# Mutating a nanobody against the tail terminator of Alkalilimnicola ehrlichii

Target, the tail terminator: MHARAKIREAVAERLLLVQRVAGNVYETRLHALEGRELPGLTVATGNERSEQYTDDRDMRRELQVQVAVHVRGAHDFDREADSIAAEVESVLMTEPTLGGRLANFYLSETQPDYSGEGERRVGRLAMTFMATYYTYEDAPESIIPTEHEAD

Starting nanobody (numbered sequentially, like the target): QVQLVESGGGSVQAGGSLRLSCAASGSVSSIAAYGWFRQAPGKEREGVAALLKSDGRKYYADSVKGRFTVSLDNAKNTVYLQMNSLKPEDTALYYCAAYAPDYESSTPWLIKTYWGQGTQVTVSA

Here is the predicted structure of the unmutated complex.
Amino acid sequence: MHARAKIREAVAERLLLVQRVAGNVYETRLHALEGRELPGLTVATGNERSEQYTDDRDMRRELQVQVAVHVRGAHDFDREADSIAAEVESVLMTEPTLGGRLANFYLSETQPDYSGEGERRVGRLAMTFMATYYTYEDAPESIIPTEHEAD
Amino acid sequence: QVQLVESGGGSVQAGGSLRLSCAASGSVSSIAAYGWFRQAPGKEREGVAALLKSDGRKYYADSVKGRFTVSLDNAKNTVYLQMNSLKPEDTALYYCAAYAPDYESSTPWLIKTYWGQGTQVTVSA
């Protein structure tokens, strides 16, 4: 399993603490969340930039981690989505090394997406986190522990 | 595959304490986290506390911070909710939840949520 998949799973595990979604944490998939899946979170990885970090062929990887908040299209769905997003930020940023996997981790962008919005539609709030981690070039499945892992 | 049984509910006067227990059985090794929820009549179910099994990280709703404590006894597969300084507004049916990832080889990350039957807590003024 590629290291970015391990990072995605570690983020999803932490998000189990987001009480407002009551365990509704999923990977991104073809069909929208509905029914008992709402409110819910989806976790995906986006663009990743990789570059050789040292002459020893350590790869520095800058990965987008996308957490989307999904809520029912109700009267106050913006307030509900913002409340869930605040819990997501709190849960993830309390320990941003993700157990020593990440050298850097922060929220870079929050984008609401209410296209086709109505009472019977799902509101979506996309949160993009930037994550920095390292691997050896020939071992993309193995995260090199950062010098800050003990923090 | 996971079965949850709550106990420890009852009636207490305001300012009192109760300790809820949730015993997990079945495929307990697959459990990644536990949650406590409550639902008062005519109200939506709300999250009260949560605990990650892997590192013991905890989360509390603002309404219960400083009064409630969640803990896990791994040897007994039992999660507890210690409720202190109880208020009449804490009156509700309390549910235990367990979250287990479904590690199917060909499917994306999927959480299965298991619920207990609930235990009643009544706090009189």

Nothing was measured in a lab: the structures were predicted, and each effect was judged from the computed interface.

## CDR2 and the target's helices

Round 1 made L51H and R57K in the binder's CDR2. L51 only grazed target L17, while R57 formed a salt bridge with target E95 and lay against the like-charged R14. The variant ranked worse, so the starting sequence remained the working design. H51 still grazed L17, and K57 touched E95 without a salt bridge. Binder D55 paired with target R14, but binder W109 lost its hydrogen bond to the target's V25 backbone. Either mutation could have been responsible.

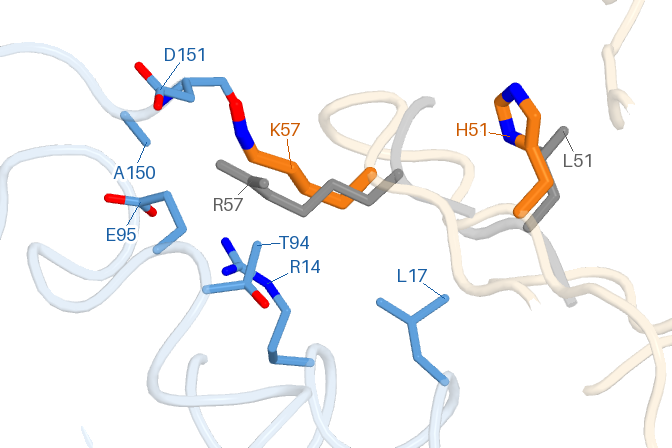
R57K and L51H near target R14, L17 and E95, with old side chains gray, new ones orange and target residues blue. Throughout, dashed lines are the polar contacts of just the one model drawn; the text follows the consensus of the predictions, so the two can differ.

Round 2 combined L52M, R57K and, in CDR3, Y99H. L52 had rested on target E13, R14 and L17, R57 on R14 and E95, and Y99 on L16, A22 and G23. Predicted affinity was far lower. M52 kept leucine's partners, but K57 touched only T94 and H99 only L16, and hydrogen bonds to target E13 and V25 disappeared. The smaller, more polar histidine may have covered the target's A22–G23 loop poorly.

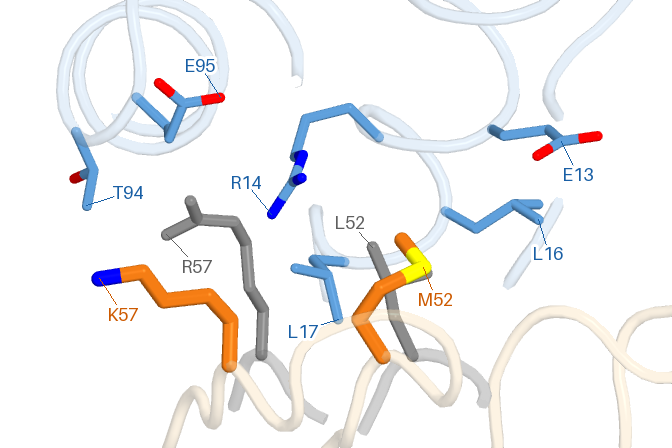
L52M and R57K beside target E13, R14, L17, T94 and E95.

Round 3 tried A50V and Y59E in CDR2. A50 touched target L17, and Y59 spanned L17, Q19, E87 and V91. The pair was predicted to be neutral and was not kept. V50 reached Q19 as well as L17, while E59 held L17 and hydrogen-bonded to Q19 through its backbone. Either the tyrosine's broad contact was dispensable or the new contacts offset its loss.

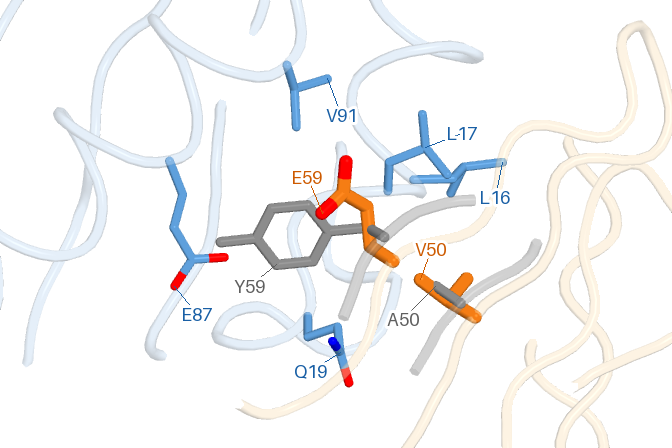
Y59E and A50V with target L17, Q19, E87 and V91.

## CDR3 and the target's helix, loop and strand

Round 4 introduced L51I, L52Y and W109F. L51 skimmed target L17, and L52 lay on E13, R14 and L17. W109, in CDR3, bridged helical E9, A12 and E13 to strand residues Y26 and E27, and hydrogen-bonded to the V25 backbone. This variant badly underperformed in silico. No reliable binding pose emerged, leaving no contacts to interpret, though tyrosine may have been too bulky at 52.

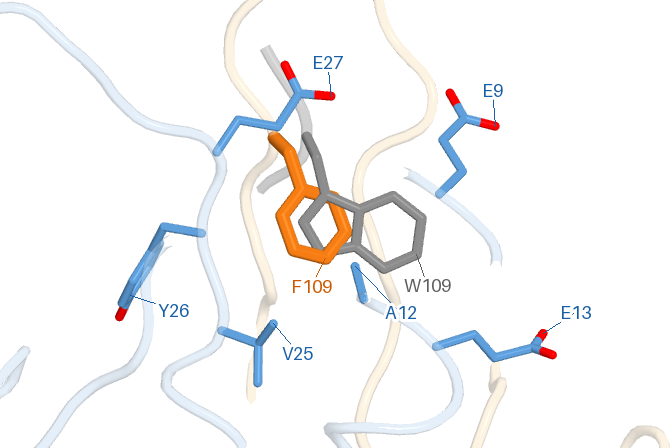
W109F, laid onto the earlier design's pose, among target E9, A12, E13 and V25–E27.

Round 5 paired Y99V with L110N, both in CDR3. Y99 covered target L16, A22 and G23, and L110 touched Y26. Predicted affinity decreased sharply, and the binder could not be placed with confidence. Valine has much less reach than tyrosine and asparagine is polar, so both mutations plausibly removed nonpolar packing.

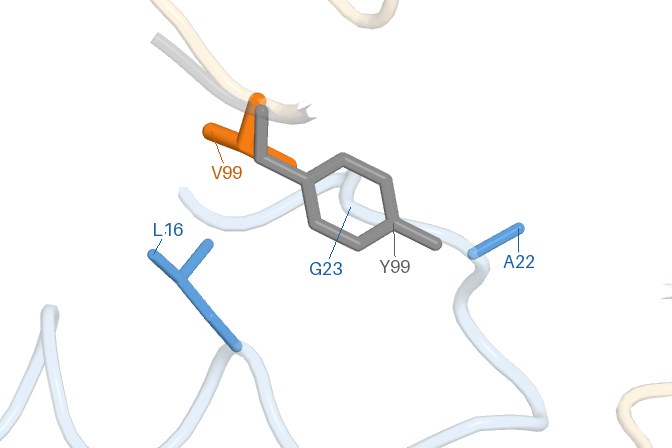
Y99V, laid onto the earlier design's pose, facing target L16, A22 and G23.

In round 6 the mutations were L52G, Y99K and P108V. L52 contacted target E13, R14 and L17, Y99 the L16–A22–G23 patch, and P108 E27. The design ranked far worse, with an uncertain pose. Glycine removed a packing side chain, lysine brought charge to a nonpolar patch, and losing proline may have loosened CDR3. Any of these could have contributed.

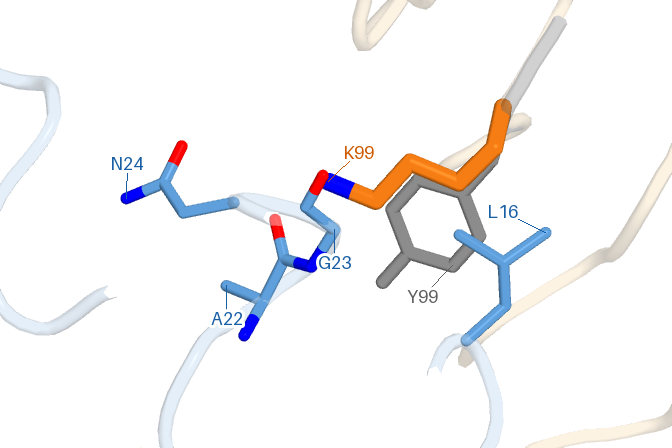
Y99K, laid onto the earlier design's pose, near target L16 and A22–N24.

Round 7 tested A50M and Y99N, at residues that touched target L17 and the L16–A22–G23 patch, respectively. The combination was predicted to be strongly deleterious and gave no dependable pose. Short, polar asparagine was probably a poor substitute for an aromatic ring, although the longer methionine could also have interfered.

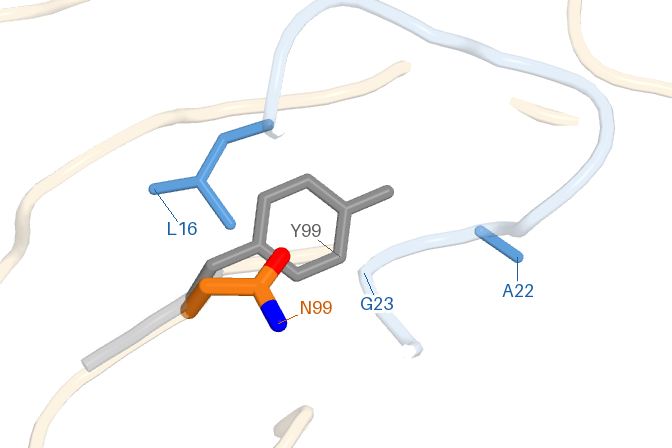
Y99N, laid onto the earlier design's pose, opposite target L16, A22 and G23.

Round 8 made A33V, S54Y and W109F. A33, in CDR1, touched target L16, S54 hydrogen-bonded to E13, and W109 lay between the helix and strand. Predicted affinity was much lower, again without a trustworthy pose. Enlarging two small contact residues may have crowded the helix, but their effects could not be separated from that of W109F.

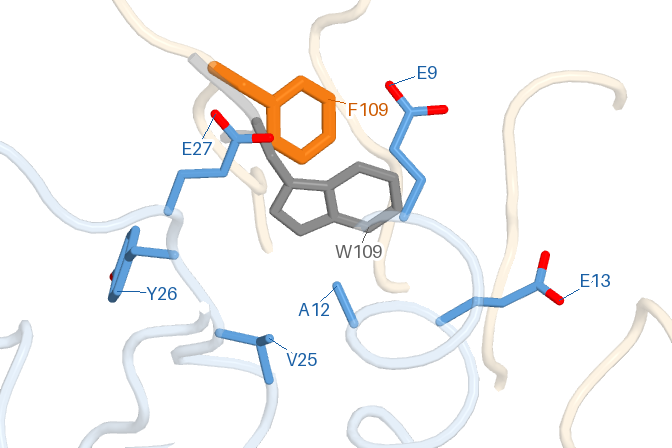
W109F, laid onto the earlier design's pose, between target E9, A12, E13 and V25–E27.

Round 9 brought together R57I, W109F and I111T. R57 sat between target R14 and E95, W109 linked the helix to V25–E27, and I111 touched L16. The variant outperformed the start in silico and became the working design.

I57 packed against target L17 and E95, F109 against A12, V25 and E27, and T111 against L16. Binder D55 gained a salt bridge to target R14, and binder Y59 traded Q19 for S90. Removing a positive charge beside R14 while adding a nonpolar contact with L17 may have helped, though no mutation was tested alone. Phenylalanine could evidently be accommodated at 109, which cast suspicion on its companion mutations in rounds 4 and 8.

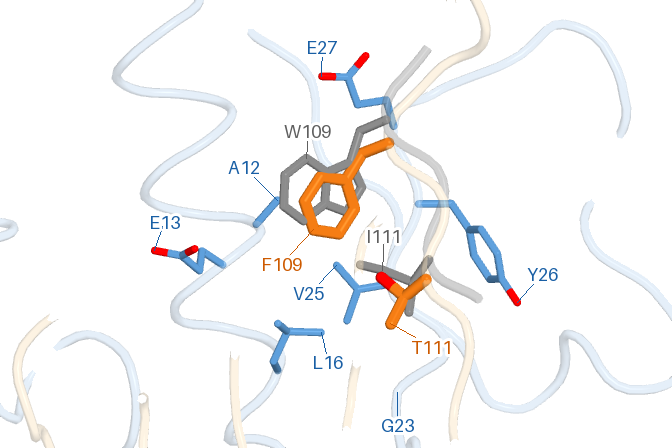
W109F and I111T with target A12, E13, L16, G23 and V25–E27.

## Around target R14 and E95

Round 10 applied D55S, I57L and T113S. D55 paired with target R14, I57 touched L17 and E95, and T113 hydrogen-bonded to the A22 backbone. Predicted affinity was essentially unchanged, and the working design stood. S55 made no lasting contact, L57 lay on R14 and E95, and S113 only brushed A22. Neither the salt bridge nor the hydrogen bond appeared essential.

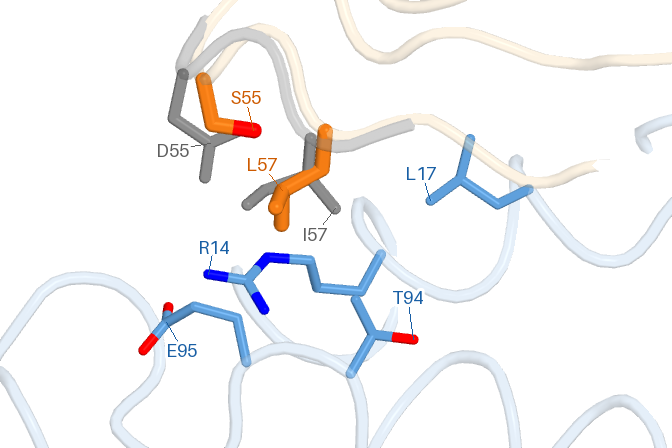
I57L and D55S near target R14, L17, T94 and E95.

Round 11 consisted of L51F, S54N and I57T. L51 hardly reached target L17, S54 hydrogen-bonded to E13, and I57 contacted L17 and E95. It ranked worse. F51 stayed peripheral and N54 preserved the hydrogen bond, but T57 lost E95. Binder Y59 also left target L17, and binder P101 left L16. Thinner packing was a possible cause, as was strain from the larger residue at 51.

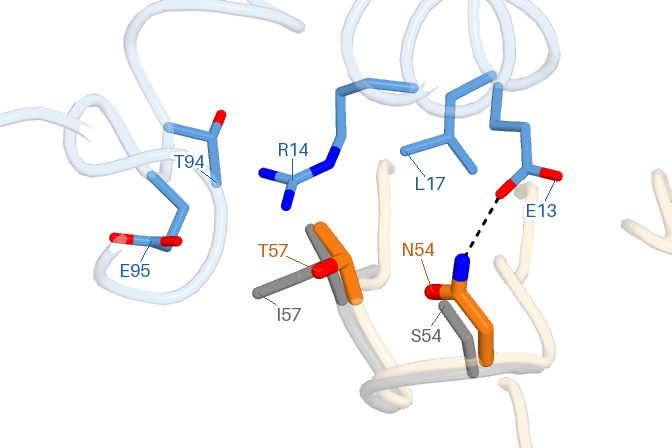
I57T and S54N beside target E13, R14, L17 and E95.

For round 12, I57P was joined with Y59F. I57 touched target L17 and E95, and Y59 touched L17, E87, S90 and V91. The variant ranked level with the working design and was set aside. P57 met R14, T94 and E95, while F59 met Q19 and E87. Binder Y99 gained a hydrogen bond to target Q19, and binder D55 lost its salt bridge. This edge of the interface seemed to tolerate several arrangements.

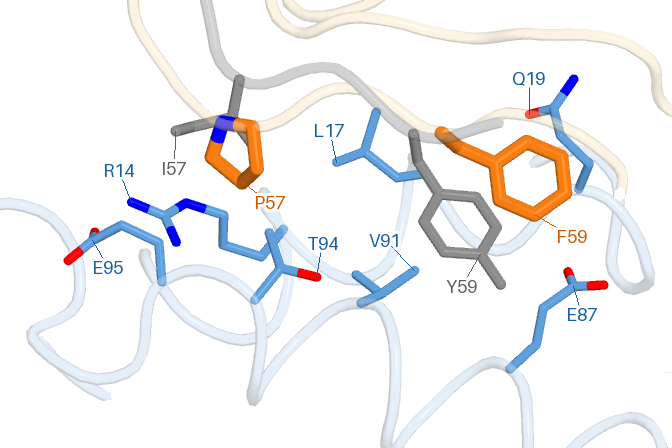
Y59F and I57P among target R14, L17, Q19, E87, V91 and E95.

## Along the target helix from E9 to Q19

Round 13 made P101R and L110A in CDR3. P101 rested on target L16, and L110 by now only skimmed Y26. Predicted affinity increased, and both mutations entered the working design.

R101 formed a salt bridge with target E9, and A110 lightly touched V25. Binder F109 added contacts with target E13 and L16, and binder T111 hydrogen-bonded to the G23 backbone, although binder Y103 lost a hydrogen bond to E13. Arginine plausibly suited this acidic stretch of helix, and trimming 110 may have let the loop settle closer. The gain belonged to the pair.

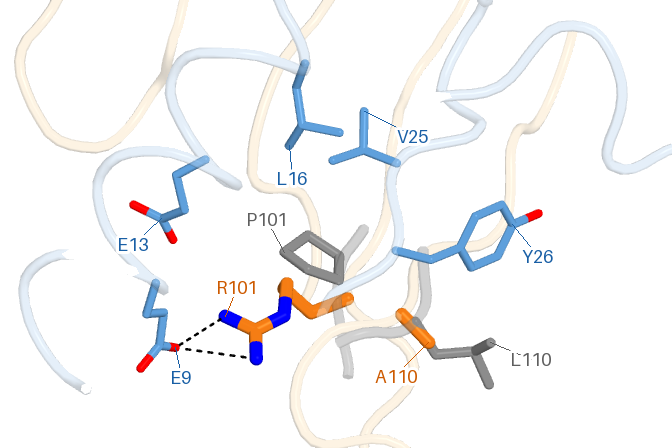
P101R and L110A with target E9, E13, L16, V25 and Y26.

Round 14 tried A50F and D55L. A50 now touched target L17 and Q19, and D55 paired with R14. The pair was predicted to be highly deleterious. F50 contacted only Q19, L55 scarcely reached R14, and binder I57 shifted from L17 to R14. Backbone hydrogen bonds from binder W36 and A49 to target Q19 were lost, while one from binder G47 appeared. Since the salt bridge had been expendable earlier, crowding by phenylalanine seemed the likelier cause.

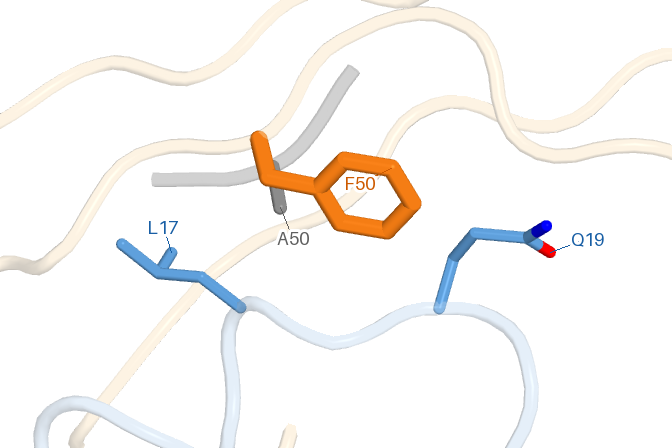
A50F next to target L17 and Q19.

Round 15 combined D55V and Y99R, replacing the partner of target R14 and the ring over L16, A22 and G23. Predicted affinity fell steeply. V55 made only glancing contacts. R99 turned toward target E13, L16 and V25, with a hydrogen bond to the V25 backbone and a salt bridge to E27. Binder A33 lost target L16, and binder W36 and A50 lost Q19. The new polar bonds apparently did not make up for leaving the A22–G23 loop.

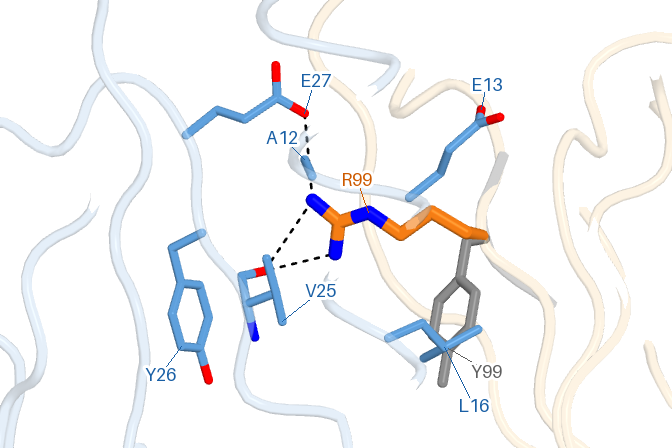
Y99R, with the old binder laid onto the new pose, near target E13, L16, V25 and E27.

Round 16 tested A50M and L51W. A50 lay against target L17 and Q19, and L51 just brushed L17. The variant underperformed in silico. M50 kept both partners, W51 remained marginal, and binder Y59 gained contact with Q19 and a hydrogen bond to S90. However, the backbone bonds from binder W36 and A49 to target Q19 broke, suggesting that added bulk had displaced these strands.

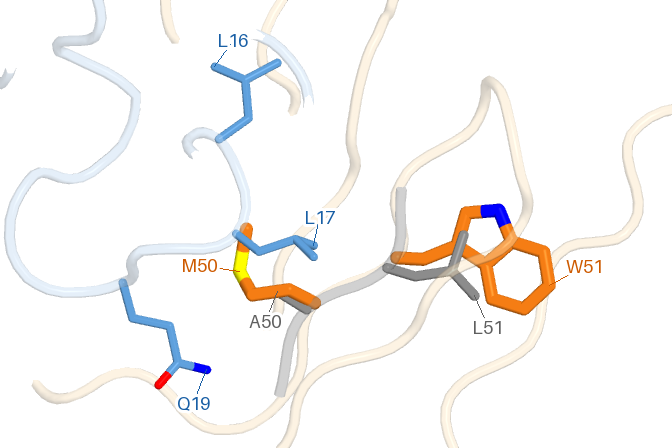
A50M and L51W beside target L16, L17 and Q19.

## The whole interface

The best design came from round 13. It carried R57I, P101R, W109F, L110A and I111T, had a confidently predicted interface, and ranked far better than the start.

Final nanobody: QVQLVESGGGSVQAGGSLRLSCAASGSVSSIAAYGWFRQAPGKEREGVAALLKSDGIKYYADSVKGRFTVSLDNAKNTVYLQMNSLKPEDTALYYCAAYARDYESSTPFATKTYWGQGTQVTVSA

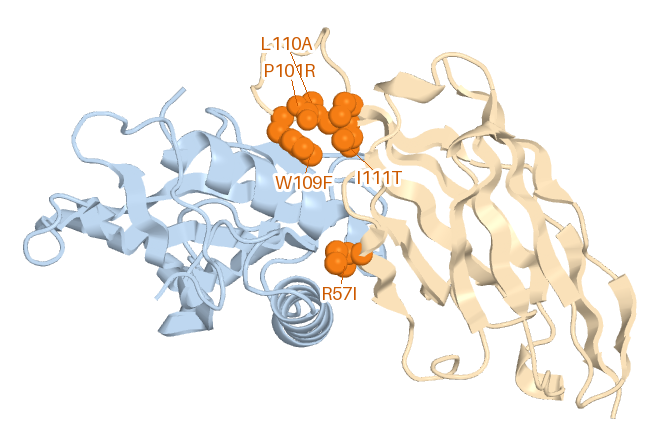
The final complex, with the target pale blue, the binder pale orange and side chains that differ from the start as orange spheres.

The predictions favored nonpolar cover for target L16 and L17, supplied by binder A33, A50, L52, I57, Y59, Y99 and F109. Tyrosine at binder 99, spanning target L16, A22 and G23, looked especially important. Every variant that replaced it ranked far worse, though each carried other mutations too.

In CDR3, the favored combination had phenylalanine at 109 between the target's helix and strand, arginine at 101 facing target E9, alanine at 110, and threonine at 111 bonding to the target's G23 backbone. Beside target R14, uncharged, nonpolar residues at binder 57 fared best. Binder 59 tolerated glutamate or phenylalanine, and the salt bridge from binder D55 appeared optional.

The predictions also favored a small residue at binder 50, alanine or valine, which probably leaves room for target Q19 to hydrogen-bond to the binder's backbone. They argued against bulk at 50, against replacing Y99 with smaller or charged residues, and against changing L51, which made little contact yet was mutated only in variants that ranked worse.